Mutational analysis of a minibinder against an acyl-CoA thioester hydrolase domain protein

The target was an acyl-CoA thioester hydrolase/BAAT C-terminal domain-containing protein from Actinomycetes.

Target sequence: MGTSFGSEAALLTGSHSGDIAGVIAFAPSDVVWAGYDEQRRETSHWTLGHAPVPYLPFDWDGYVKETPARFRPLYERSRATFSDGIAAASIPVERIQRLVLVAGGDDQVWPSVPHAENIRSRRASVGLATALIVATRAGHRTILPGERTVTGGAPMLRGGTEAEDKALGARAWNTIETALRSAR

Starting binder sequence: MARKIERRWLLAFDEPGGNSPASQLRFANAREAVARLLEELLGDRASITQEVSVDENGNLSAIFTIDILAD

Backbone model:
């Protein structure tokens, strides 16, 4: 089982560090998800100071394994099962100065668009704008301008198509360029 | 004297399912794309540092730190 921890790490770092001007996150999560330890128990991947960061656990009991694996339903189910923990596990994204989110609606690794919409809503509640670039039929692997399409990797469903993933990347790149060019 | 960092951005990608030739290629492609963009926009005012990690679940992620230097 896996999560997209790079986006969590970047969002957490940006939320807790004043010297980060902005974050660009592809296929983001709005909450911190569980990791494993050597005894295969769920635990936090992250610490803040010396304390583990709160996280949402996984509801493995209801997960139906597919071949190739599709993890989106696990995340959707786990969020519903452990909804009481959402507030504590939520990344305080309103502390990030500038934020660009890129998400495909057909992400089969996890529900990136709902995650990104939650982030935007939380920031909007305190008057912050968020640049959110979405495409309904794009998947987990956004393809950047000039990038050769990558195939293979772990046998799991990622959603999207090459054409939709490329179109999302091209749109996102325009926004990313504007963000990096602007001092504010 | 050393140029100061004017702005620092983080850019994050993930490749679930562990280290593989595909994940390495994806992170290399992303680094190249970001580096081209920064060179075009900012020239020598920008630098990029990459960290790639694998967690206990086998998930691979990359975080690029983009430092934009003062003139």
């Amino acid at each position: 089982m896996g999560t997209s921890f790079g986006s969590e790490a970047a969002l957490l770092t940006g939320s807790h560090s004043g010297d980060i001007a902005g974050v660009i996150a592809f296929a983001p999560s709005d909450v911190v998800w569980a990791g494993y330890d050597e005894q295969r128990r769920e635990t936090s991947h992250w610490t803040l100071g010396h304390a583990p960061v709160p996280y949402l656990p996984f509801d493995w009991d209801g997960y139906v394994k597919e071949t190739p694996a599709r993890f989106r339903p696990l995340y959707e189910r786990s969020r519903a099962t452990f909804s009481d923990g959402i507030a504590a596990a939520s990344i305080p994204v309103e502390r990030i100065q500038r934020l660009v989110l890129v998400a495909g609606g057909d992400d089969q690794v996890w529900p990136s668009v709902p995650h990104a919409e939650n982030i935007r809503s939380r920031r909007a509640s305190v008057g912050l704008a968020t640049a959110l670039i979405v495409a309904t039929r794009a998947g987990h692997r956004t393809i950047l301008p000039g990038e050769r399409t990558v195939t293979g990797g772990a046998p799991m469903l990622r959603g999207g198509t090459e054409a939709e993933d490329k179109a999302l990347g091209a749109r996102a790149w325009n926004t990313i360029e504007t963000a990096l060019r602007s001092a504010r | 004297m050393a140029r100061k960092i004017e702005r620092r951005w983080l850019l994050a990608f993930d490749e679930p399912g562990g280290n593989s030739p595909a994940s390495q290629l994806r992170f290399a492609n992303a680094r190249e794309a970001v580096a081209r963009l920064l060179e075009e926009l900012l020239g020598d005012r920008a630098s990029i540092t990459q960290e790639v990690s694998v967690d206990e679940n086998g998930n691979l992620s990359a975080i690029f730190t983009i430092d934009i230097l003062a003139d």

All structures and binding outcomes described here were predicted computationally, and none was measured.

Arg7Met, in the binder's first strand, was predicted to weaken binding greatly. Arg7 had rested against target Ala21 and Ala183 and hydrogen-bonded to the backbone of Leu180, whereas the mutant could not be placed reliably. That bond, which methionine cannot donate, may have outweighed any repulsion from nearby target Arg98.

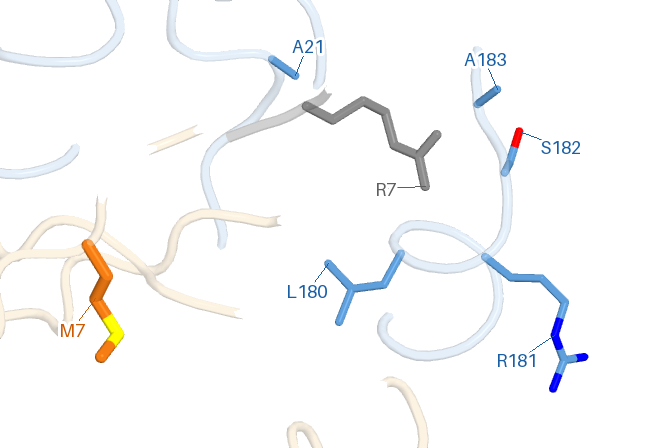
Arg7Met overlaid on the earlier pose, with the old side chain gray, the new one orange and target residues, including Ala21, Leu180 and Ala183, blue. Here and below, any dashes link polar atoms that lie close in one sampled model; the discussion ignores those that don't recur across predictions.

Leu41Tyr, in the binder's helix, left predicted affinity about the same. Tyrosine kept the contact with target Glu177 and reached Trp173 and Arg181, but binder Phe13 and Ala33 lost touch with target Leu144, perhaps offsetting the gain. The starting design remained the current lead.

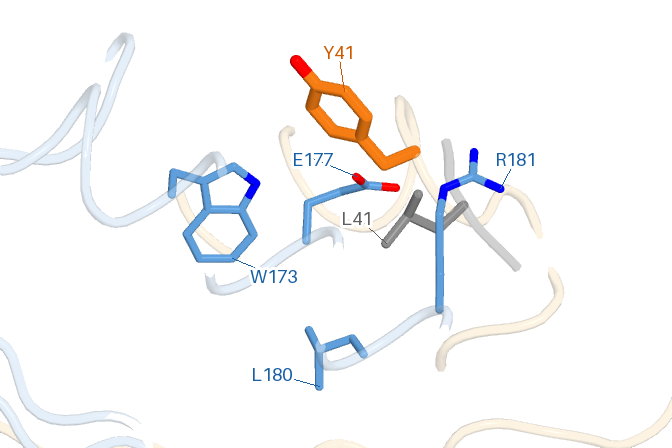
Leu41Tyr beside target Trp173, Glu177, Leu180 and Arg181.

With Phe13Pro/Pro16Trp, the modelled interface deteriorated sharply. Phe13 in the first strand had contacted target Phe26 and Leu144, and Pro16 in the following loop had met target Val109, His140 and Met156. No dependable pose emerged for the mutant. Proline may have disrupted the strand, or tryptophan crowded the loop, but the effects were not separated.

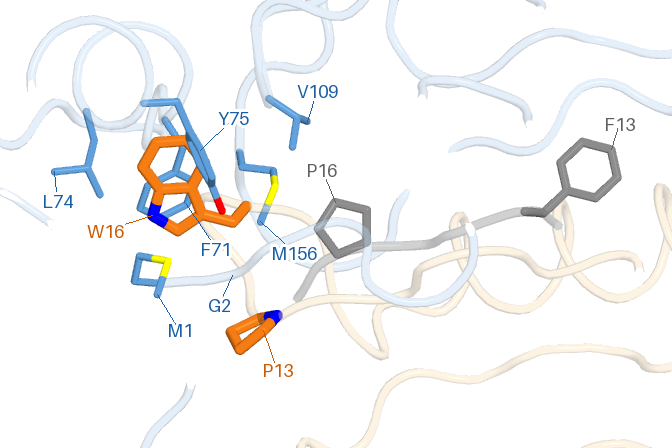
Phe13Pro/Pro16Trp overlaid on the earlier pose, near target Phe71, Tyr75, Val109 and Met156.

Glu15Gln/Leu38Arg was predicted to diminish binding substantially. At the end of the first strand, Glu15 had formed salt bridges with target Arg141 and Arg158, while neutral glutamine made only a hydrogen bond to Arg141. In the helix, Leu38 had grazed target Leu180, and arginine found no stable partner. Lost charge pairing was a plausible cause, although Leu38Arg could also have contributed.

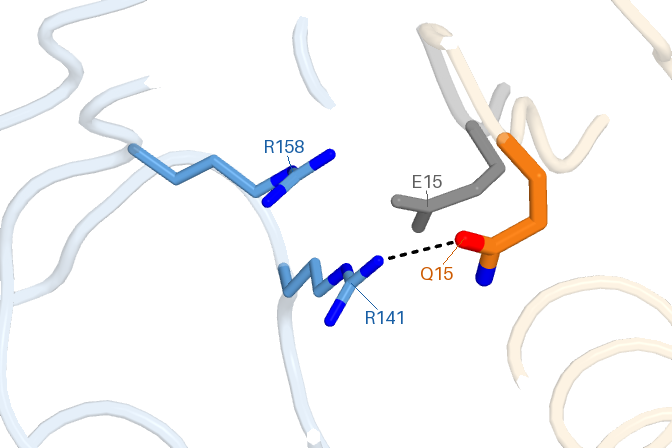
Glu15Gln with target Arg141 and Arg158.

Predicted affinity increased with Ser23Asn, and this helix mutant became the current lead. Neither side chain contacted the target consistently. Elsewhere, binder Asp14 exchanged its bonds to the backbone of target Gly6 and Ser7 for one to His140, and binder Asn29 and Ala33 settled against target Arg148 and Glu147, respectively. These indirect shifts did not clearly explain the gain.

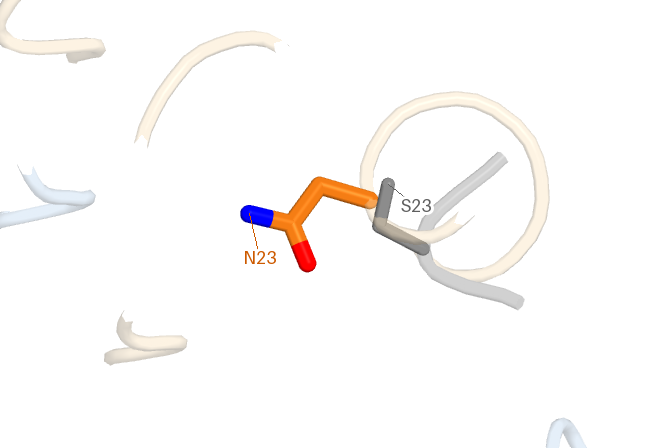
Ser23Asn, with no target residue near enough to be drawn.

The loop mutation Ser20Asp had little effect on predicted binding and was not retained. Aspartate touched target Gly153, where serine had lacked a lasting contact. Binder Asp14 returned from target His140 to Gly6 and Ser7, suggesting that its choice of partner mattered little.

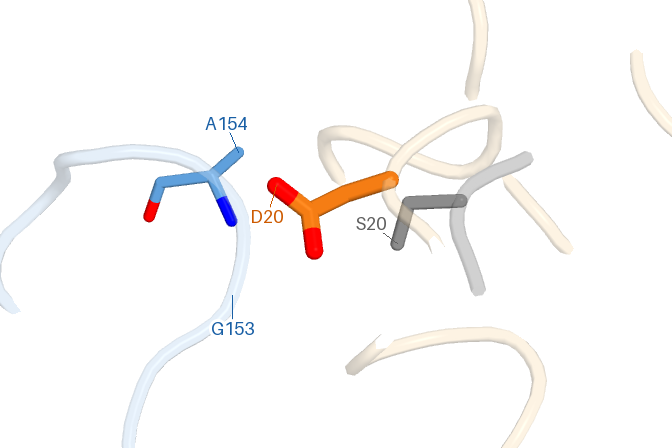
Ser20Asp near target Gly153 and Ala154, with the old binder overlaid on the new pose.

For Arg8Leu/Leu60Glu, predicted affinity decreased steeply. Arg8 in the first strand had lain against target Ile20 and paired with the backbone of Ala21. The binder shifted, leaving Leu8 only brushing target Met1 and Leu180 and pulling binder Arg7 from its partners. Position 60, in the binder's third strand, made no stable target contact in either form, and this pair alone could not show which mutation was responsible.

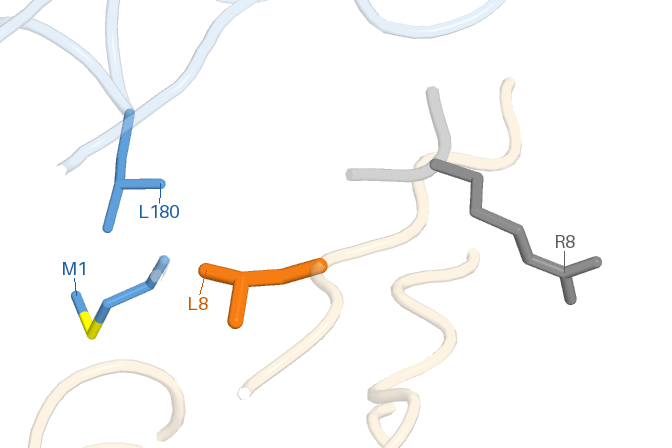
Arg8Leu near target Met1 and Leu180, with the old binder overlaid on the new pose.

Leu10Phe/Pro16Lys was predicted to bind about as well as the current lead and was set aside. Phe10 preserved the first strand's backbone bonds to target Gly22 and Ile24 and its packing against Ala10, Thr13 and Ile20, while adding Val23. Lys16 stayed against target Val109 and Met156, reached Phe71, and hydrogen-bonded to Tyr75 and Arg158. The larger side chains thus seemed to fit without bringing a net benefit.

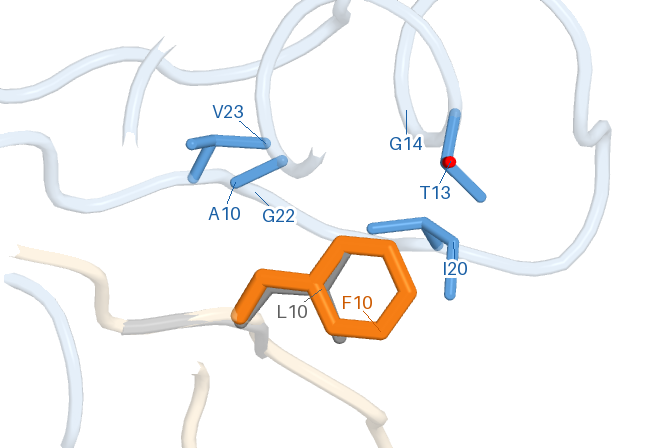
Leu10Phe among target Ala10, Thr13, Ile20 and Val23.

Gln50Glu/Asn57Gln was predicted to boost binding, and both mutations joined Ser23Asn in the current lead. Position 50, in the second strand, had no persistent target contact before or after, and loop position 57 lost its contact with target Met1. The gains lay in the first strand, where binder Arg7 bonded to the backbone of target Ser182, Leu11 met target Trp173 and Glu15 packed against target Arg141. How either mutation produced them was unclear.

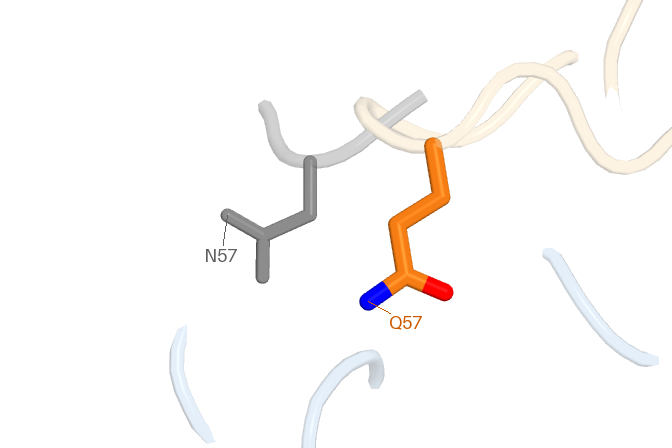
Asn57Gln, with the old binder overlaid on the new pose and no target residue near enough to be drawn.

The modelled interface deteriorated severely with Trp9Ile. This first-strand tryptophan had spanned target Gly22, Val23, Ile24, Arg98, Val100, Ala179 and Leu180, and the mutant had no well-defined placement. Although also hydrophobic, isoleucine was probably too small to cover this broad patch.

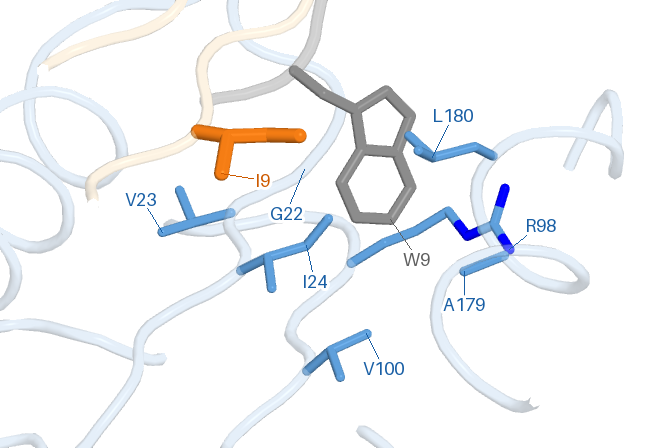
Trp9Ile overlaid on the earlier pose, with target Ile24, Arg98, Val100, Ala179 and Leu180.

Ala12Thr made no appreciable difference to predicted affinity and was not carried forward. Threonine kept the backbone bonds to target Ile24 and Phe26, added a hydrogen bond to Gly6, and touched Ser7, Ala10 and Ala25. It generally suits strands, which may explain why it was tolerated.

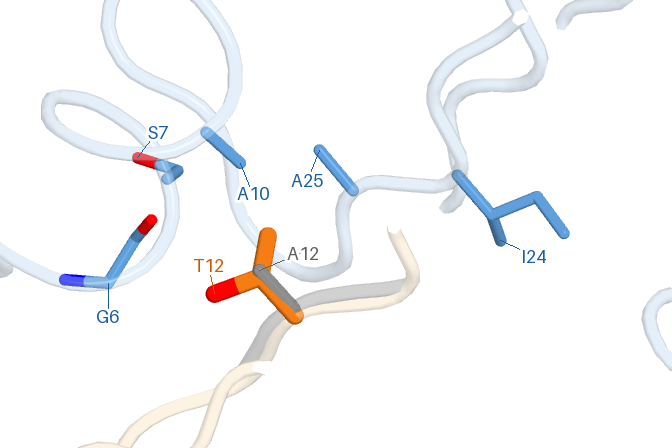
Ala12Thr with target Gly6, Ser7, Ala10, Ile24 and Ala25.

Arg8Leu on its own was predicted to weaken binding greatly. In the current lead, Arg8 formed a salt bridge with target Asp19 alongside its contacts with Ile20 and Ala21, while the mutant gave no reliable pose. Leucine cannot pair with that negative charge, and this mutation was probably enough to account for the earlier Arg8Leu/Leu60Glu result.

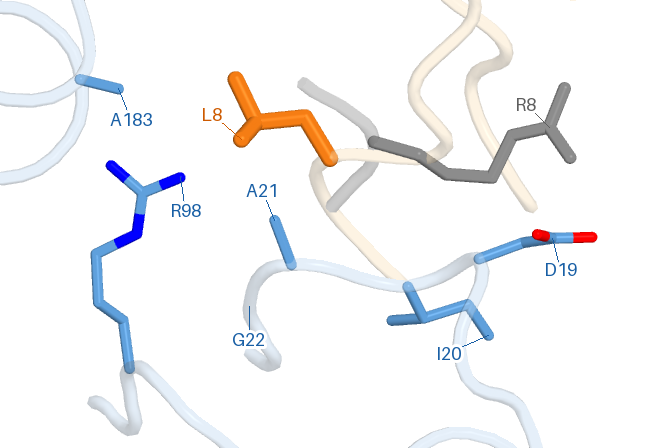
Arg8Leu near target Asp19, Ile20 and Ala21.

Predicted affinity decreased markedly with Arg7Thr/Leu11Arg. Arg7 had bonded to the backbone of target Leu180 and Ser182, and Leu11 had sat against target Ile24, Phe26 and Trp173. In the shifted pose, Thr7 met target Met1, Arg11 paired with the backbone of target Gly6, and binder Arg8 and Trp9 lost contacts along the target's strand. Losing the Arg7 bonds and placing a charge at a hydrophobic site could each have contributed.

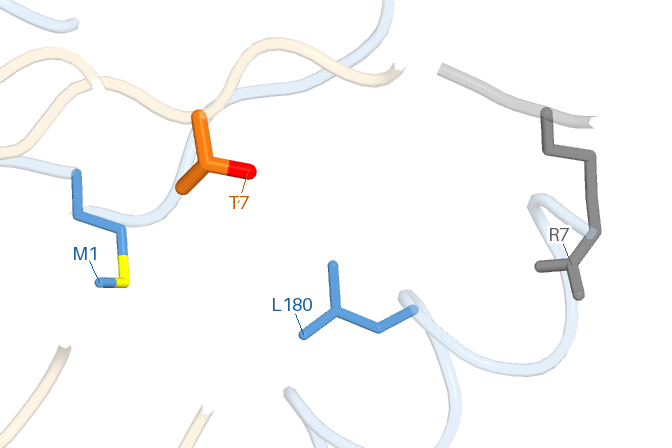
Arg7Thr near target Met1 and Leu180, with the old binder overlaid on the new pose.

Leu37Met, in the helix, was predicted to diminish binding sharply. Leucine had bridged target Leu144 and Pro145 in a loop and Trp173 in a helix. Methionine kept target Trp173 but traded the loop for Ile176 and Glu177, and binder Asn23 lost a hydrogen bond to target Arg158. The branched shape of leucine may have fitted this junction better.

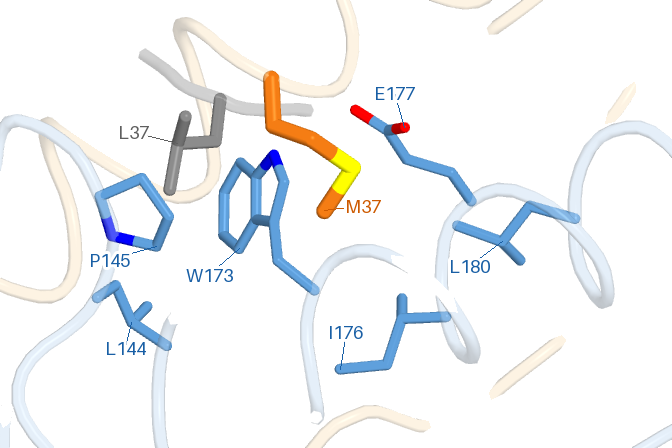
Leu37Met among target Leu144, Pro145, Trp173, Ile176 and Glu177.

The reversion Asn23Ser left predicted binding essentially unchanged, so the current lead kept asparagine. Its hydrogen bond to target Arg158 gave way to glancing contacts with Gly153, Pro155 and Arg158, while binder Arg26 gained a bond to the backbone of target Gly152. The earlier advantage of asparagine therefore appeared either uncertain or dependent on the rest of the sequence.

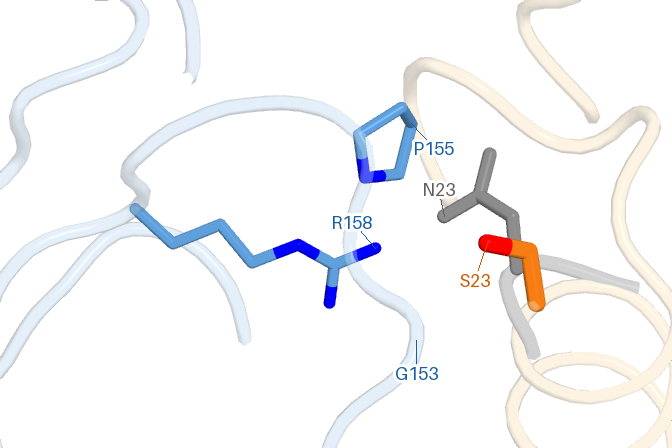
Asn23Ser near target Gly153, Pro155 and Arg158.

The best design overall was Ser23Asn/Gln50Glu/Asn57Gln, whose interface was modelled with confidence and improved greatly over that of the starting binder.

Final binder sequence: MARKIERRWLLAFDEPGGNSPANQLRFANAREAVARLLEELLGDRASITEEVSVDEQGNLSAIFTIDILAD

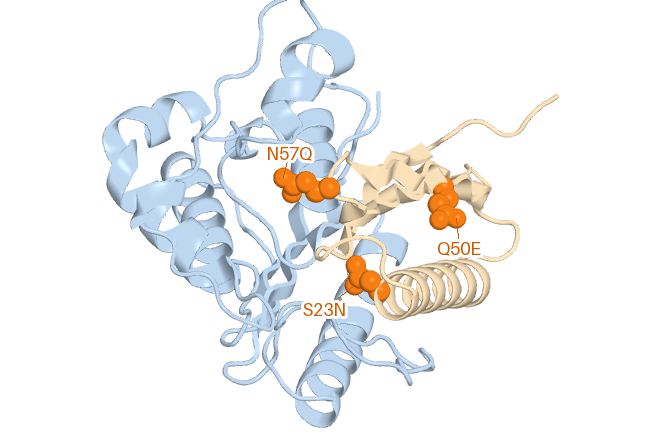
The final complex, with the target pale blue, the binder pale orange and the side chains changed by Ser23Asn/Gln50Glu/Asn57Gln as orange spheres.

Overall, the predictions favored a binder whose first strand paired with the target's backbone between Ala21 and Phe26 through binder positions 8, 10 and 12. Along that strand, they favored arginine at 7 for the target backbone near Leu180, arginine at 8 beside target Asp19, and a large aromatic side chain at 9. In the helix, leucine was preferred at 37, between target Leu144 and Trp173. Evidence from double mutants also suggested keeping hydrophobic residues at 11 and 13 and an acidic residue at 15, facing target Arg141 and Arg158. Binder positions 10, 12 and 41 accepted larger side chains without predicted gain, and the retained mutations lay outside this core. The changes to avoid were those that removed the strand's charged anchors, shrank its tryptophan, risked breaking its backbone pairing or drew position 37 away from the target's loop.